# An antibody Fv against a Chitinophagaceae T9SS sorting domain protein

## The starting interface

The starting design is an antibody Fv that sits across the strands and two loops of a T9SS type A sorting domain-containing protein from Chitinophagaceae. All structures and outcomes here are computed, and none has been checked by experiment.

Target sequence: MINEVLVNPDPFTNAFTLEINCNQNLHAIVRLINAEDRIVKLFSWYLLKGANITSIEDISSTVGGKCRLDVINQDGTLLHTIDVTQSN

Starting design: VH: EVQLVESGGGVVQPGRSLRLSCAASGFTFSDNVMHWVRQAPGKGPEWVAVILLDNSDKHSADSVKGRFTISRDNSFNTLYLQMNSLGPEDTAVYYCARNIFPTTPDDDGGIRLFWGQGTLVTVSS VL: QSVLTQPPSVSGAPGQRVTISCTGSSSNIGAGWRVHWYQQLPGRAPKLLIFDNNKRASGVPDRFSGSKSGTSASLAITGLQTEDEAYYYCQSYGDTFERLVFGGGTKVTVL

The two are predicted to dock like this:
């Protein structure tokens, strides 16, 4: 389903471009968990087959560190997860 | 133990306002999508409103749009529903609900709800 | 008006099997959203019975089962008992996780 998830820049400061490449159309839910284990972004995104690109902005954190980005299917299945790094 | 406790219900006359509260405990409230759902006597549940992680991301059902406002106070772990211009059609038990998401890849559970116990609102002249 | 359609009532004698249908559309159940079932006893809040189409909640007997196919879901109660007399509701999501959709409810009567 998900071929690739790319974050640019990585490390990021307070924003990044998210690219998701998928081999079929699907309803996705994107969840970003910061280094303090808090959910700081959560939104729906209808992905089309191929490349899908959006900006994630205003990402708050009191400390930098390892964050987790989850791609969840509409039925709640966790399709893909990656680590991304926030610089302070 | 996860708890959702609604309060603020009562009997009010048509055209009046009421504010419901939902006190949350046993989970990280600020990380959770929350809903209000109502159930009129003898009817099935009806979705009223949703609020995401803060007060900037929220939506309500067409039946209450412009009259009801969902909000949250993450420092006091409390969800609110401000209900204005109440009519008899708003008579129902009002529940707050937590939208539960899977947390790990080995959790094959889907997206689901945890409900409070409800508070009764009666609009009667 | 409920978005998901359920029969208003079903009935059976003790020990019999009853089924409750939950009919949705391509924008909810047919889009792949999972179906959950709640039991509601008189004067009580709805209690989770079946989640994720076919998984029983903790403490729910195995005579309760659920299934999903196409745009519809079904709850089955086998070995019907008098304490099963209640209202049963199906619930899913529509378009996104931000929108809940519900059935109108089915009263199960034990004869």
């Amino acid at each position: 389903m998900i071929n690739e998830v790319l974050v640019n820049p990585d490390p990021f400061t307070n924003a990044f471009t998210l690219e998701i490449n998928c081999n079929q159309n699907l309803h996705a839910i994107v969840r970003l968990i910061n280094a303090e284990d808090r959910i700081v972004k959560l939104f729906s995104w209808y992905l089309l087959k191929g490349a899908n690109i959006t900006s994630i902005e205003d990402i708050s954190s009191t400390v930098g560190g390892k964050c987790r980005l989850d791609v969840i299917n509409q039925d709640g299945t966790l399709l893909h997860t990656i680590d991304v790094t926030q610089s302070n | 133990e996860v708890q959702l406790v609604e309060s603020g219900g009562g009997v009010v006359q048509p055209g009046r306002s009421l504010r419901l509260s939902c006190a949350a405990s046993g989970f990280t409230f600020s990380d959770n999508v929350m809903h209000w759902v109502r159930q009129a006597p003898g009817k099935g549940p009806e979705w009223v409103a949703v609020i995401l992680l803060d007060n900037s991301d929220k939506h309500s059902a067409d039946s209450v749009k412009g009259r009801f406002t969902i909000s949250r106070d993450n420092s006091f772990n409390t969800l609110y529903l401000q209900m204005n211009s109440l009519g008899p059609e708003d008579t129902a038990v009002y529940y707050c609900a937590r939208n539960i998401f899977p947390t790990t890849p080995d959790d094959d559970g889907g997206i689901r709800l945890f409900w409070g116990q409800g508070t009764l609102v009666t609009v009667s002249s | 008006q409920s978005v998901l359609t359920q029969p208003p009532s079903v009935s059976g004698a003790p020990g019999q099997r009853v089924t409750i249908s939950c009919t949705g559309s391509s924008s909810n159940i047919g889009a792949g959203w999972r179906v959950h079932w709640y039991q509601q006893l008189p004067g009580r809040a709805p209690k989770l019975l079946i989640f994720d189409n076919n998984k029983r909640a903790s403490g729910v007997p195995d005579r309760f089962s659920g299934s999903k196919s196409g745009t519809s879901a079904s709850l089955a109660i086998t070995g019907l008992q008098t304490e099963d007399e209640a209202y049963y509701y199906c619930q899913s999501y529509g378009d996104t996780f931000e929108r809940l959709v519900f059935g109108g409810g089915t009263k199960v009567t034990v004869l």

Numbering is sequential along each chain. Binder residues are labelled heavy or light; all others belong to the target.

Heavy Ser30 and heavy Asp31 hold the loop carrying Arg38. Heavy Phe101 and light Phe97 share a hydrophobic strand patch, Ile29 and Leu42, with heavy Leu53 alongside. The CDR-H3 backbone hydrogen-bonds to Arg31 and Arg68, while CDR-L1 meets a second loop, where light Arg34 pairs with Asp75. Each round mutates the incumbent, the best design so far, and is judged against it.

## The Arg38 loop and the hydrophobic patch

Round 1 makes heavy Asp31→Thr. The aspartate lies against Arg38 and Ile39, forming a salt bridge with the first and a hydrogen bond to the backbone of the second. The variant scores far below the incumbent and cannot be placed reliably on the target. Threonine is short and neutral, so it probably cannot replace this charged anchor.

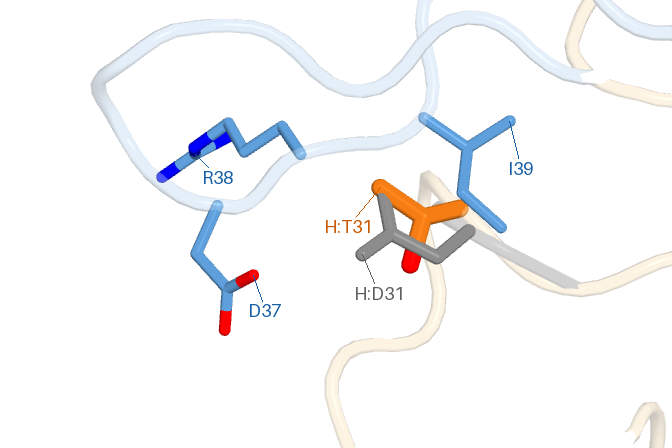
Heavy Asp31→Thr beside Asp37, Arg38 and Ile39, with the old side chain gray, the new one orange and target residues blue. Only one of the repeated predictions is pictured each time, with dashes for its possible hydrogen bonds; the text follows the consensus of the predictions, so the two can differ.

Round 2 combines heavy Ser30→Val + light Thr96→Tyr + light Phe97→Met. The serine hydrogen-bonds to Arg38, the threonine rests on Ser44, and the phenylalanine covers Ile29 and Leu42. The modelled interface deteriorates sharply, leaving the pose uncertain. Losing a hydroxyl, adding bulk or removing the ring could each be responsible.

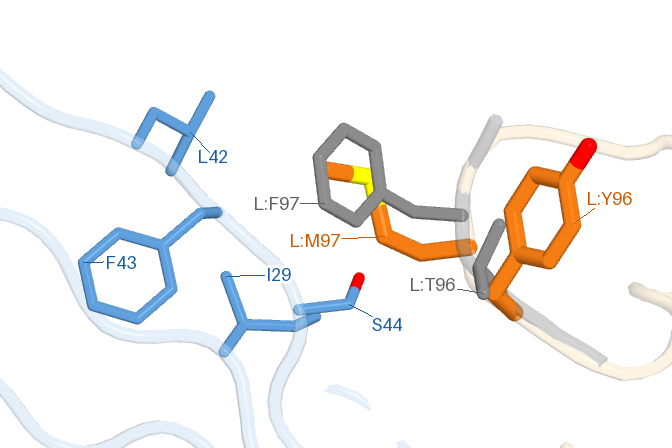
Light Phe97→Met and light Thr96→Tyr near Ile29, Leu42, Phe43 and Ser44.

Round 3 tries heavy Thr28→Trp + heavy Phe101→Tyr + light Phe97→Tyr. The threonine grazes Arg38, and both phenylalanines contact Ile29 and Leu42. This is expected to reduce affinity. Heavy Trp28 lies against Arg38 and heavy Tyr101 keeps both partners, but light Tyr97 disengages, and contacts with Gly76 and Ser44 disappear. Hydroxyls may be unwelcome on this nonpolar patch.

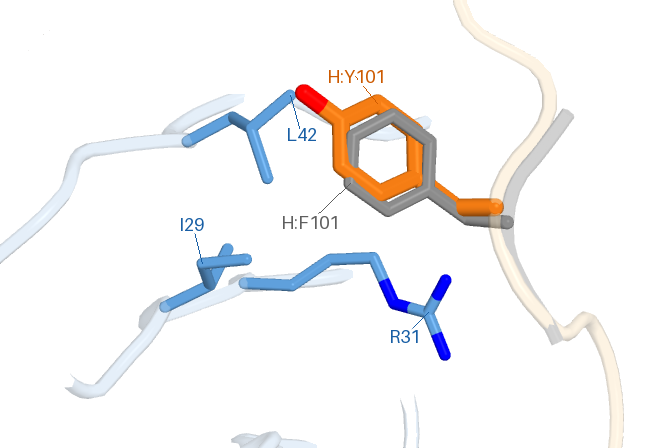
Heavy Phe101→Tyr with Ile29, Arg31 and Leu42.

Round 4 makes heavy Phe101→Tyr + heavy Pro102→Ala + light Phe97→Met. Between them these cover the same patch, touch Gly76 and, through the proline's backbone, bond to Arg31. The result scores far below the incumbent, with no dependable binding geometry. Removing proline may loosen CDR-H3 just as both patch contacts change.

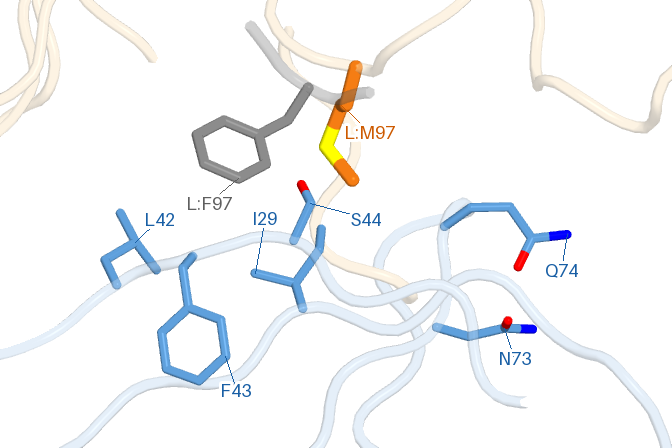
Light Phe97→Met, with the variant laid onto the earlier pose, near Ile29, Leu42, Phe43, Ser44, Asn73 and Gln74.

Round 5 tests heavy Val33→Tyr + heavy Gly110→Ser + light Asp95→Ala. These only brush Leu42, Asp75 and Gly76, and His27, respectively. The changes are predicted to destabilize the complex severely, and no clear pose emerges. Such faint contacts do not explain the loss, though crowding or altered loop shape might.

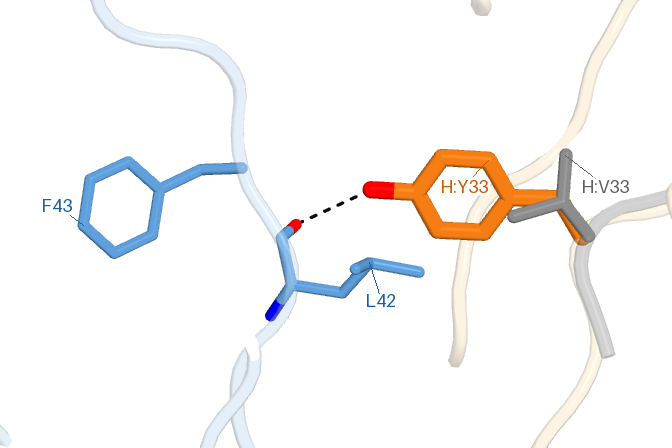
Heavy Val33→Tyr next to Leu42 and Phe43.

## The heavy-chain loops

Round 6 brings heavy Asp57→Asn + heavy Thr103→Tyr + heavy Thr104→Arg. The aspartate makes no lasting contact, heavy Thr103 bonds to Arg68 through its backbone, and heavy Thr104 skims Leu78. The modelled interface improves, and this becomes the incumbent. Heavy Tyr103 makes backbone bonds to Arg31 and Arg68, rests on Ile33 and hydrogen-bonds to Asp37. A ring tipped with a hydroxyl suits that mixed surface. Heavy Asn57 stays clear and heavy Arg104 remains marginal, but no mutation is tested separately.

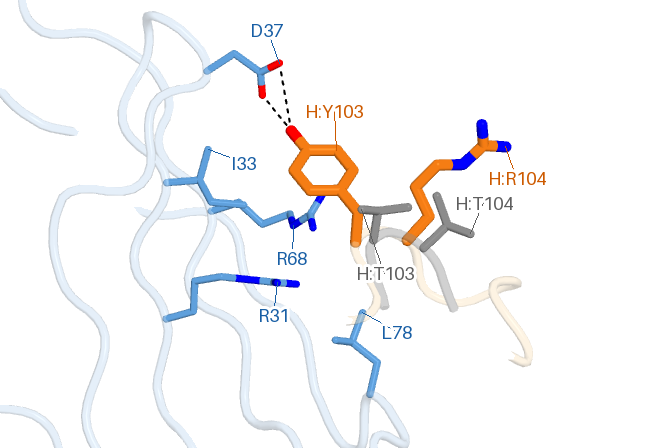
Heavy Thr103→Tyr and heavy Thr104→Arg among Arg31, Ile33, Asp37, Arg68 and Leu78.

Round 7 makes heavy Thr28→Trp alone, where the threonine now leans on Arg38. The variant is expected to be a stronger binder and is carried forward. Tryptophan keeps the same partner, probably offering the arginine a broader surface and perhaps a cation–π interaction. This suggests that round 3 suffered from its tyrosines.

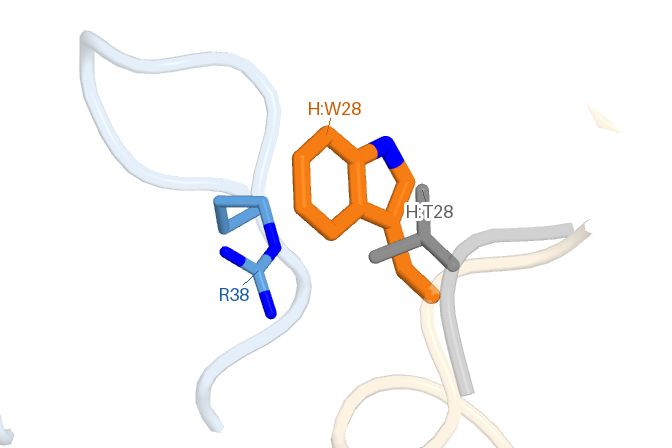
Heavy Thr28→Trp against Arg38.

Round 8 combines heavy Asp31→Glu + heavy Leu52→Trp + heavy Leu53→Ile. The aspartate holds Arg38 and Ile39, heavy Leu52 grazes Leu42, and heavy Leu53 spans Ile39 through Leu42. It scores below the incumbent. The glutamate preserves the aspartate's contacts and the tryptophan reaches Ile29 and Leu42 through Ser44, but the isoleucine keeps only Lys41 and Leu42. Light Phe97 leaves Leu42 for His27, Ala28 and Asn73, and the heavy Ser30 bond and light Thr96 contact vanish. The new ring may be displacing its neighbours.

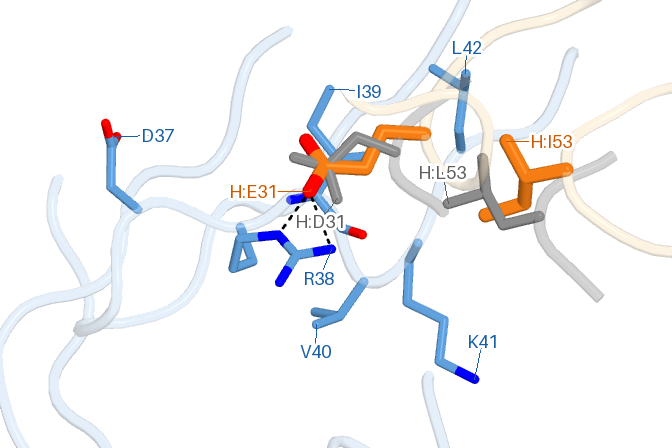
Heavy Asp31→Glu and heavy Leu53→Ile along Asp37 through Leu42.

Round 9 tries heavy Ser30→Tyr + heavy Leu53→Val + heavy Arg104→Trp, whose original residues bond to Arg38, span Ile39 through Leu42, and skim Leu78. A weaker binder is predicted. The tyrosine keeps the bond and leans on Arg38, possibly crowding out heavy Trp28, which loses that contact. Valine reaches only Ile39 and Lys41, and heavy Trp104 stays peripheral. Heavy Asp54 gains a salt bridge to Lys41, but heavy Tyr103 releases Asp37.

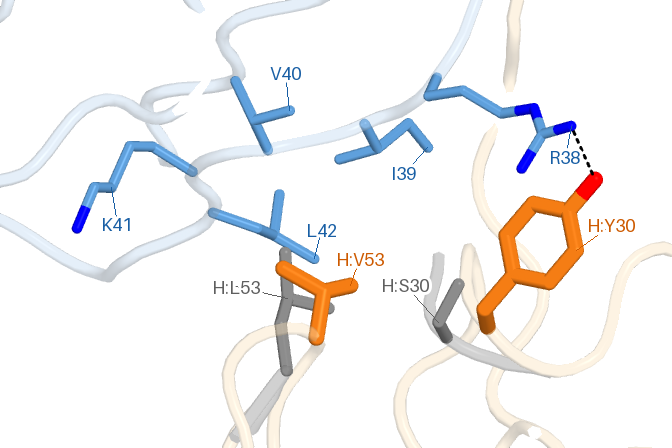
Heavy Leu53→Val and heavy Ser30→Tyr along Arg38 through Leu42.

## CDR-L3 and its neighbours

Round 10 makes heavy Arg104→Lys + light Asp95→Glu + light Glu98→Ile. The arginine brushes Leu78, the aspartate's backbone bonds to His27, and the glutamate hydrogen-bonds to Ser44. The modelled interface deteriorates badly. Lysine changes little, but both light-chain bonds disappear, suggesting that they help seat CDR-L3.

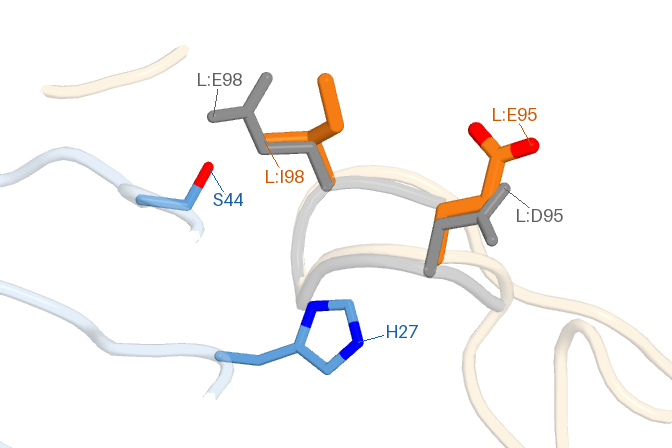
Light Asp95→Glu and light Glu98→Ile near His27 and Ser44.

Round 11 tests heavy Asp31→Ile + light Asp95→Pro + light Phe97→Trp. These alter the Arg38 salt bridge, the His27 backbone bond, and a ring now covering Ile29 and Leu42 through Ser44. The variant scores far below the incumbent and has no trustworthy pose. Lost charge, a constrained backbone and extra bulk are all plausible causes.

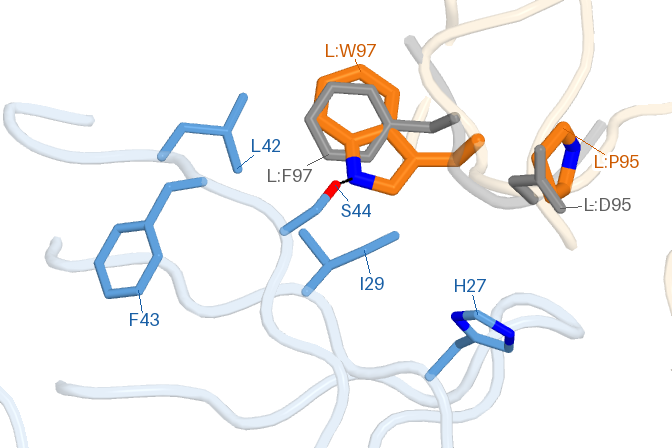
Light Phe97→Trp and light Asp95→Pro near His27, Ile29, Leu42, Phe43 and Ser44.

Round 12 combines heavy Arg104→Tyr + light Ala31→Ser + light Phe97→Tyr. The arginine skims Leu78, the alanine's backbone bonds to Gln74, and the phenylalanine covers the patch. This is expected to reduce affinity greatly. The first two positions keep their contacts, but light Tyr97 retains only Ile29, and neighbouring contacts with His27, Val40 and Ser44 lapse. The hydroxyl again looks poorly accommodated.

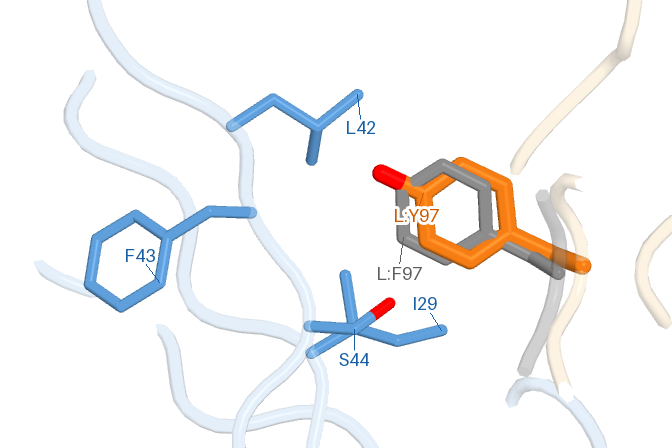
Light Phe97→Tyr with Ile29, Leu42, Phe43 and Ser44.

Round 13 makes heavy Asp31→Ser + heavy Phe101→Tyr + light Phe97→Leu, replacing the Arg38 salt-bridge partner and both rings on Ile29 and Leu42. The set is predicted to destabilize the complex heavily, and the pose is unresolved. Disturbing the loop anchor and the patch together is the likely cost.

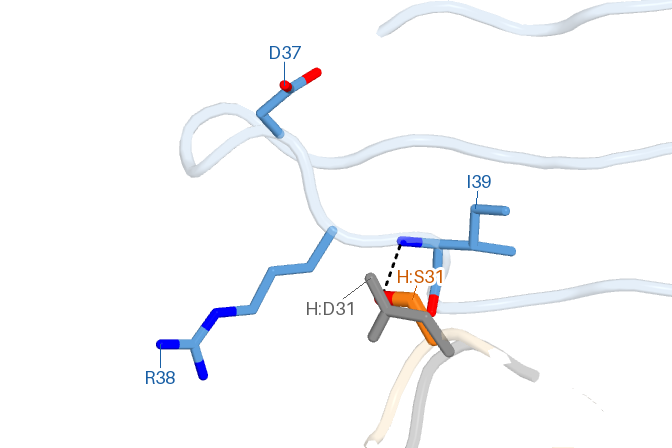
Heavy Asp31→Ser beside Asp37, Arg38 and Ile39.

Round 14 tries light Gly32→Ala + light Asp95→Glu + light Phe97→His. The glycine brushes Gln74 and Asp75, the aspartate bonds to His27, and the phenylalanine covers the patch. A much weaker binder is expected. The His27 bond is lost, histidine merely grazes Ser44, and heavy Tyr103 leaves Ile33, although light Trp33 gains Asp75. Histidine is probably too polar for the patch.

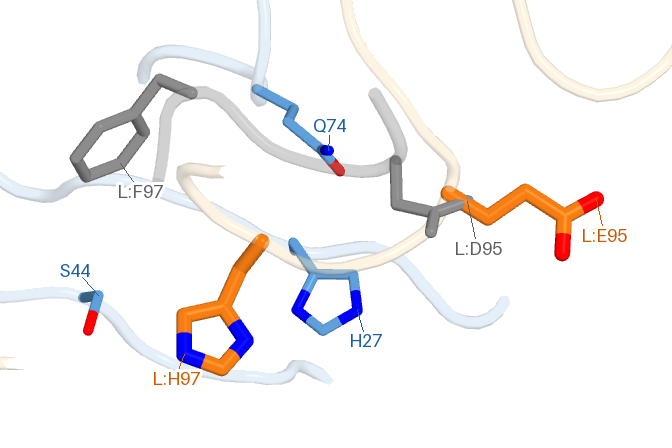
Light Phe97→His and light Asp95→Glu, with the old binder laid onto the new pose, near His27, Ser44 and Gln74.

## Around Leu42 and Ile39

Round 15 brings heavy Leu53→Ile + heavy Phe101→Leu + light Thr96→Ser. The original residues contact Ile39 through Leu42, Ile29 and Leu42, and Ser44, respectively. The variant scores above the incumbent and replaces it. Both heavy positions keep their partners, while serine eases off Ser44. Heavy Pro102 gains Ile72 and light Trp33 gains His27, though light Phe97 loses Phe43. Smaller side chains may let the loops settle closer, but the credit cannot be divided.

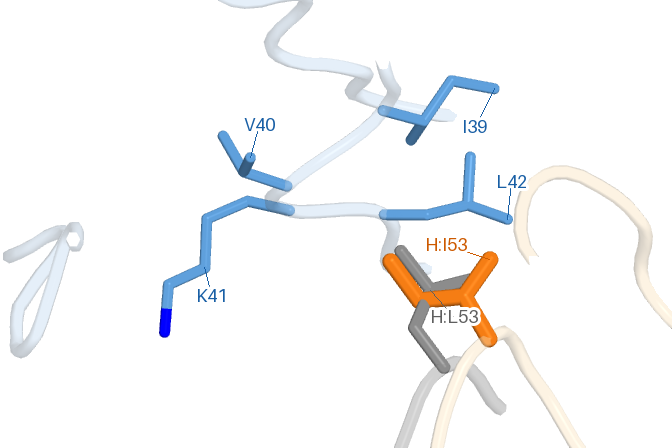
Heavy Leu53→Ile along Ile39, Val40, Lys41 and Leu42.

Round 16 isolates heavy Asp31→Glu, where aspartate pairs with Arg38 and bonds to the Ile39 backbone. The mutation is expected to reduce affinity. Glutamate touches both residues but makes neither polar bond, and heavy Trp28 loses Arg38. The extra methylene seems to misplace the carboxylate in this setting.

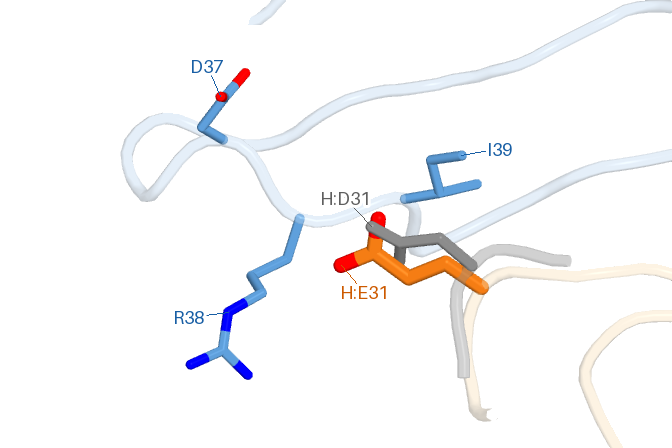
Heavy Asp31→Glu beside Asp37, Arg38 and Ile39.

Round 17 isolates light Phe97→Leu, at a ring touching Ile29, Leu42 and Ser44. The modelled interface deteriorates steeply. Leucine holds only Ile29; heavy Leu101 loses Ile29 and heavy Pro102 loses Ile72, though heavy Val33 gains Leu42. Hydrophobicity alone appears insufficient without the ring's size and shape.

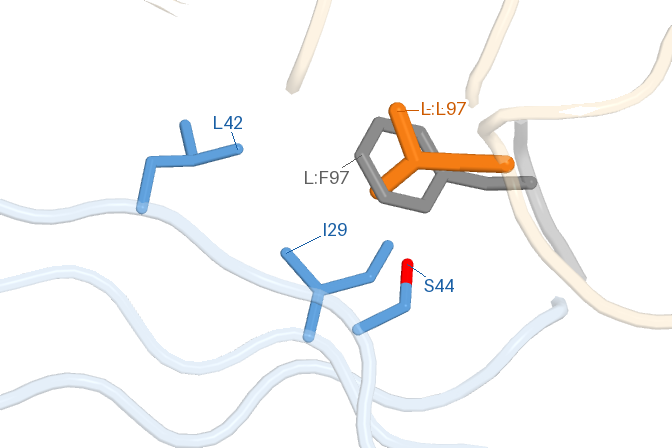
Light Phe97→Leu with Ile29, Leu42 and Ser44.

Round 18 combines heavy Asp31→Glu + heavy Leu52→Trp + heavy Asn99→Leu. The aspartate anchors Arg38 and Ile39, the leucine grazes Leu42 and Phe43, and the asparagine makes no persistent contact. The set is predicted to stabilize the complex and is kept. Tryptophan covers Ile29 and Leu42 through Ser44, and CDR-H3 gains contacts with Ile72, Leu78 and Thr81, although heavy Leu99 itself stays off the target. The glutamate again lacks its polar bonds, heavy Ile53 loses Ile39 and Val40, and light Phe97 loses Ser44.

Round 8 has the same residues at heavy positions 31, 52 and 53, so context matters. Heavy Leu99, heavy Leu101 or light Ser96 may help accommodate the tryptophan, whose wider coverage could offset the glutamate.

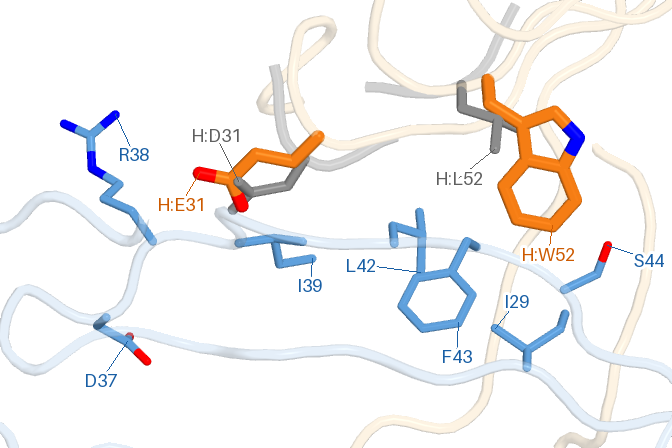
Heavy Asp31→Glu and heavy Leu52→Trp near Ile29, Asp37, Arg38, Ile39, Leu42, Phe43 and Ser44.

## The resulting design

The round 18 design is the best overall, carrying the mutations of rounds 6, 7, 15 and 18. It scores far above the start, with a confidently predicted interface.

Final design: VH: EVQLVESGGGVVQPGRSLRLSCAASGFWFSENVMHWVRQAPGKGPEWVAVIWIDNSNKHSADSVKGRFTISRDNSFNTLYLQMNSLGPEDTAVYYCARLILPYRPDDDGGIRLFWGQGTLVTVSS VL: QSVLTQPPSVSGAPGQRVTISCTGSSSNIGAGWRVHWYQQLPGRAPKLLIFDNNKRASGVPDRFSGSKSGTSASLAITGLQTEDEAYYYCQSYGDSFERLVFGGGTKVTVL

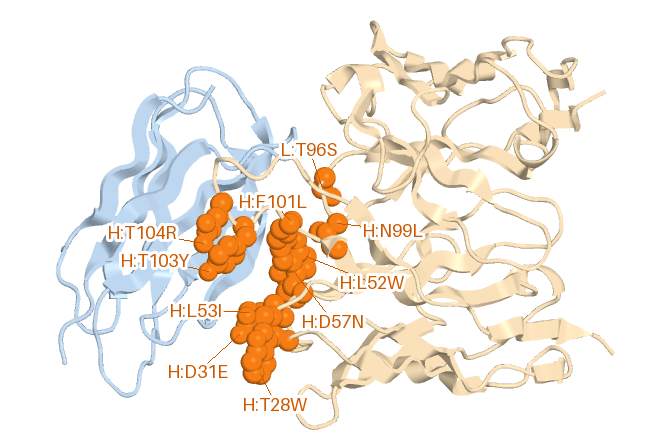
The final complex, with the target pale blue, the binder pale orange and side chains that differ from the start as orange spheres.

## What the target wants

The predictions favor nonpolar coverage of Ile29 and Leu42, supplied here by heavy Trp52 and heavy Leu101, with heavy Ile53 alongside. They favor keeping light Phe97, which ends up against His27, Ala28, Ile29 and Gln74. Every variant replacing it scores lower, although only leucine is tested alone.

At Arg38, they favor tryptophan at heavy position 28 and an acid at heavy position 31. Aspartate does better in the direct comparison, and glutamate succeeds only with other mutations. Around the rim, the favored designs have heavy Tyr103 reaching Ile33 and Asp37, heavy Pro102 bonding to Arg31, light Arg34 paired with Asp75, and light-chain backbone bonds to His27 and Gln74.

The predictions argue against neutral residues at heavy position 31 and, on evidence from combined mutations only, against tyrosine at heavy position 101 or replacing light Asp95. They also favor judging bulky additions around Leu42 together with their neighbours, since the same tryptophan appears in both a loss and a gain.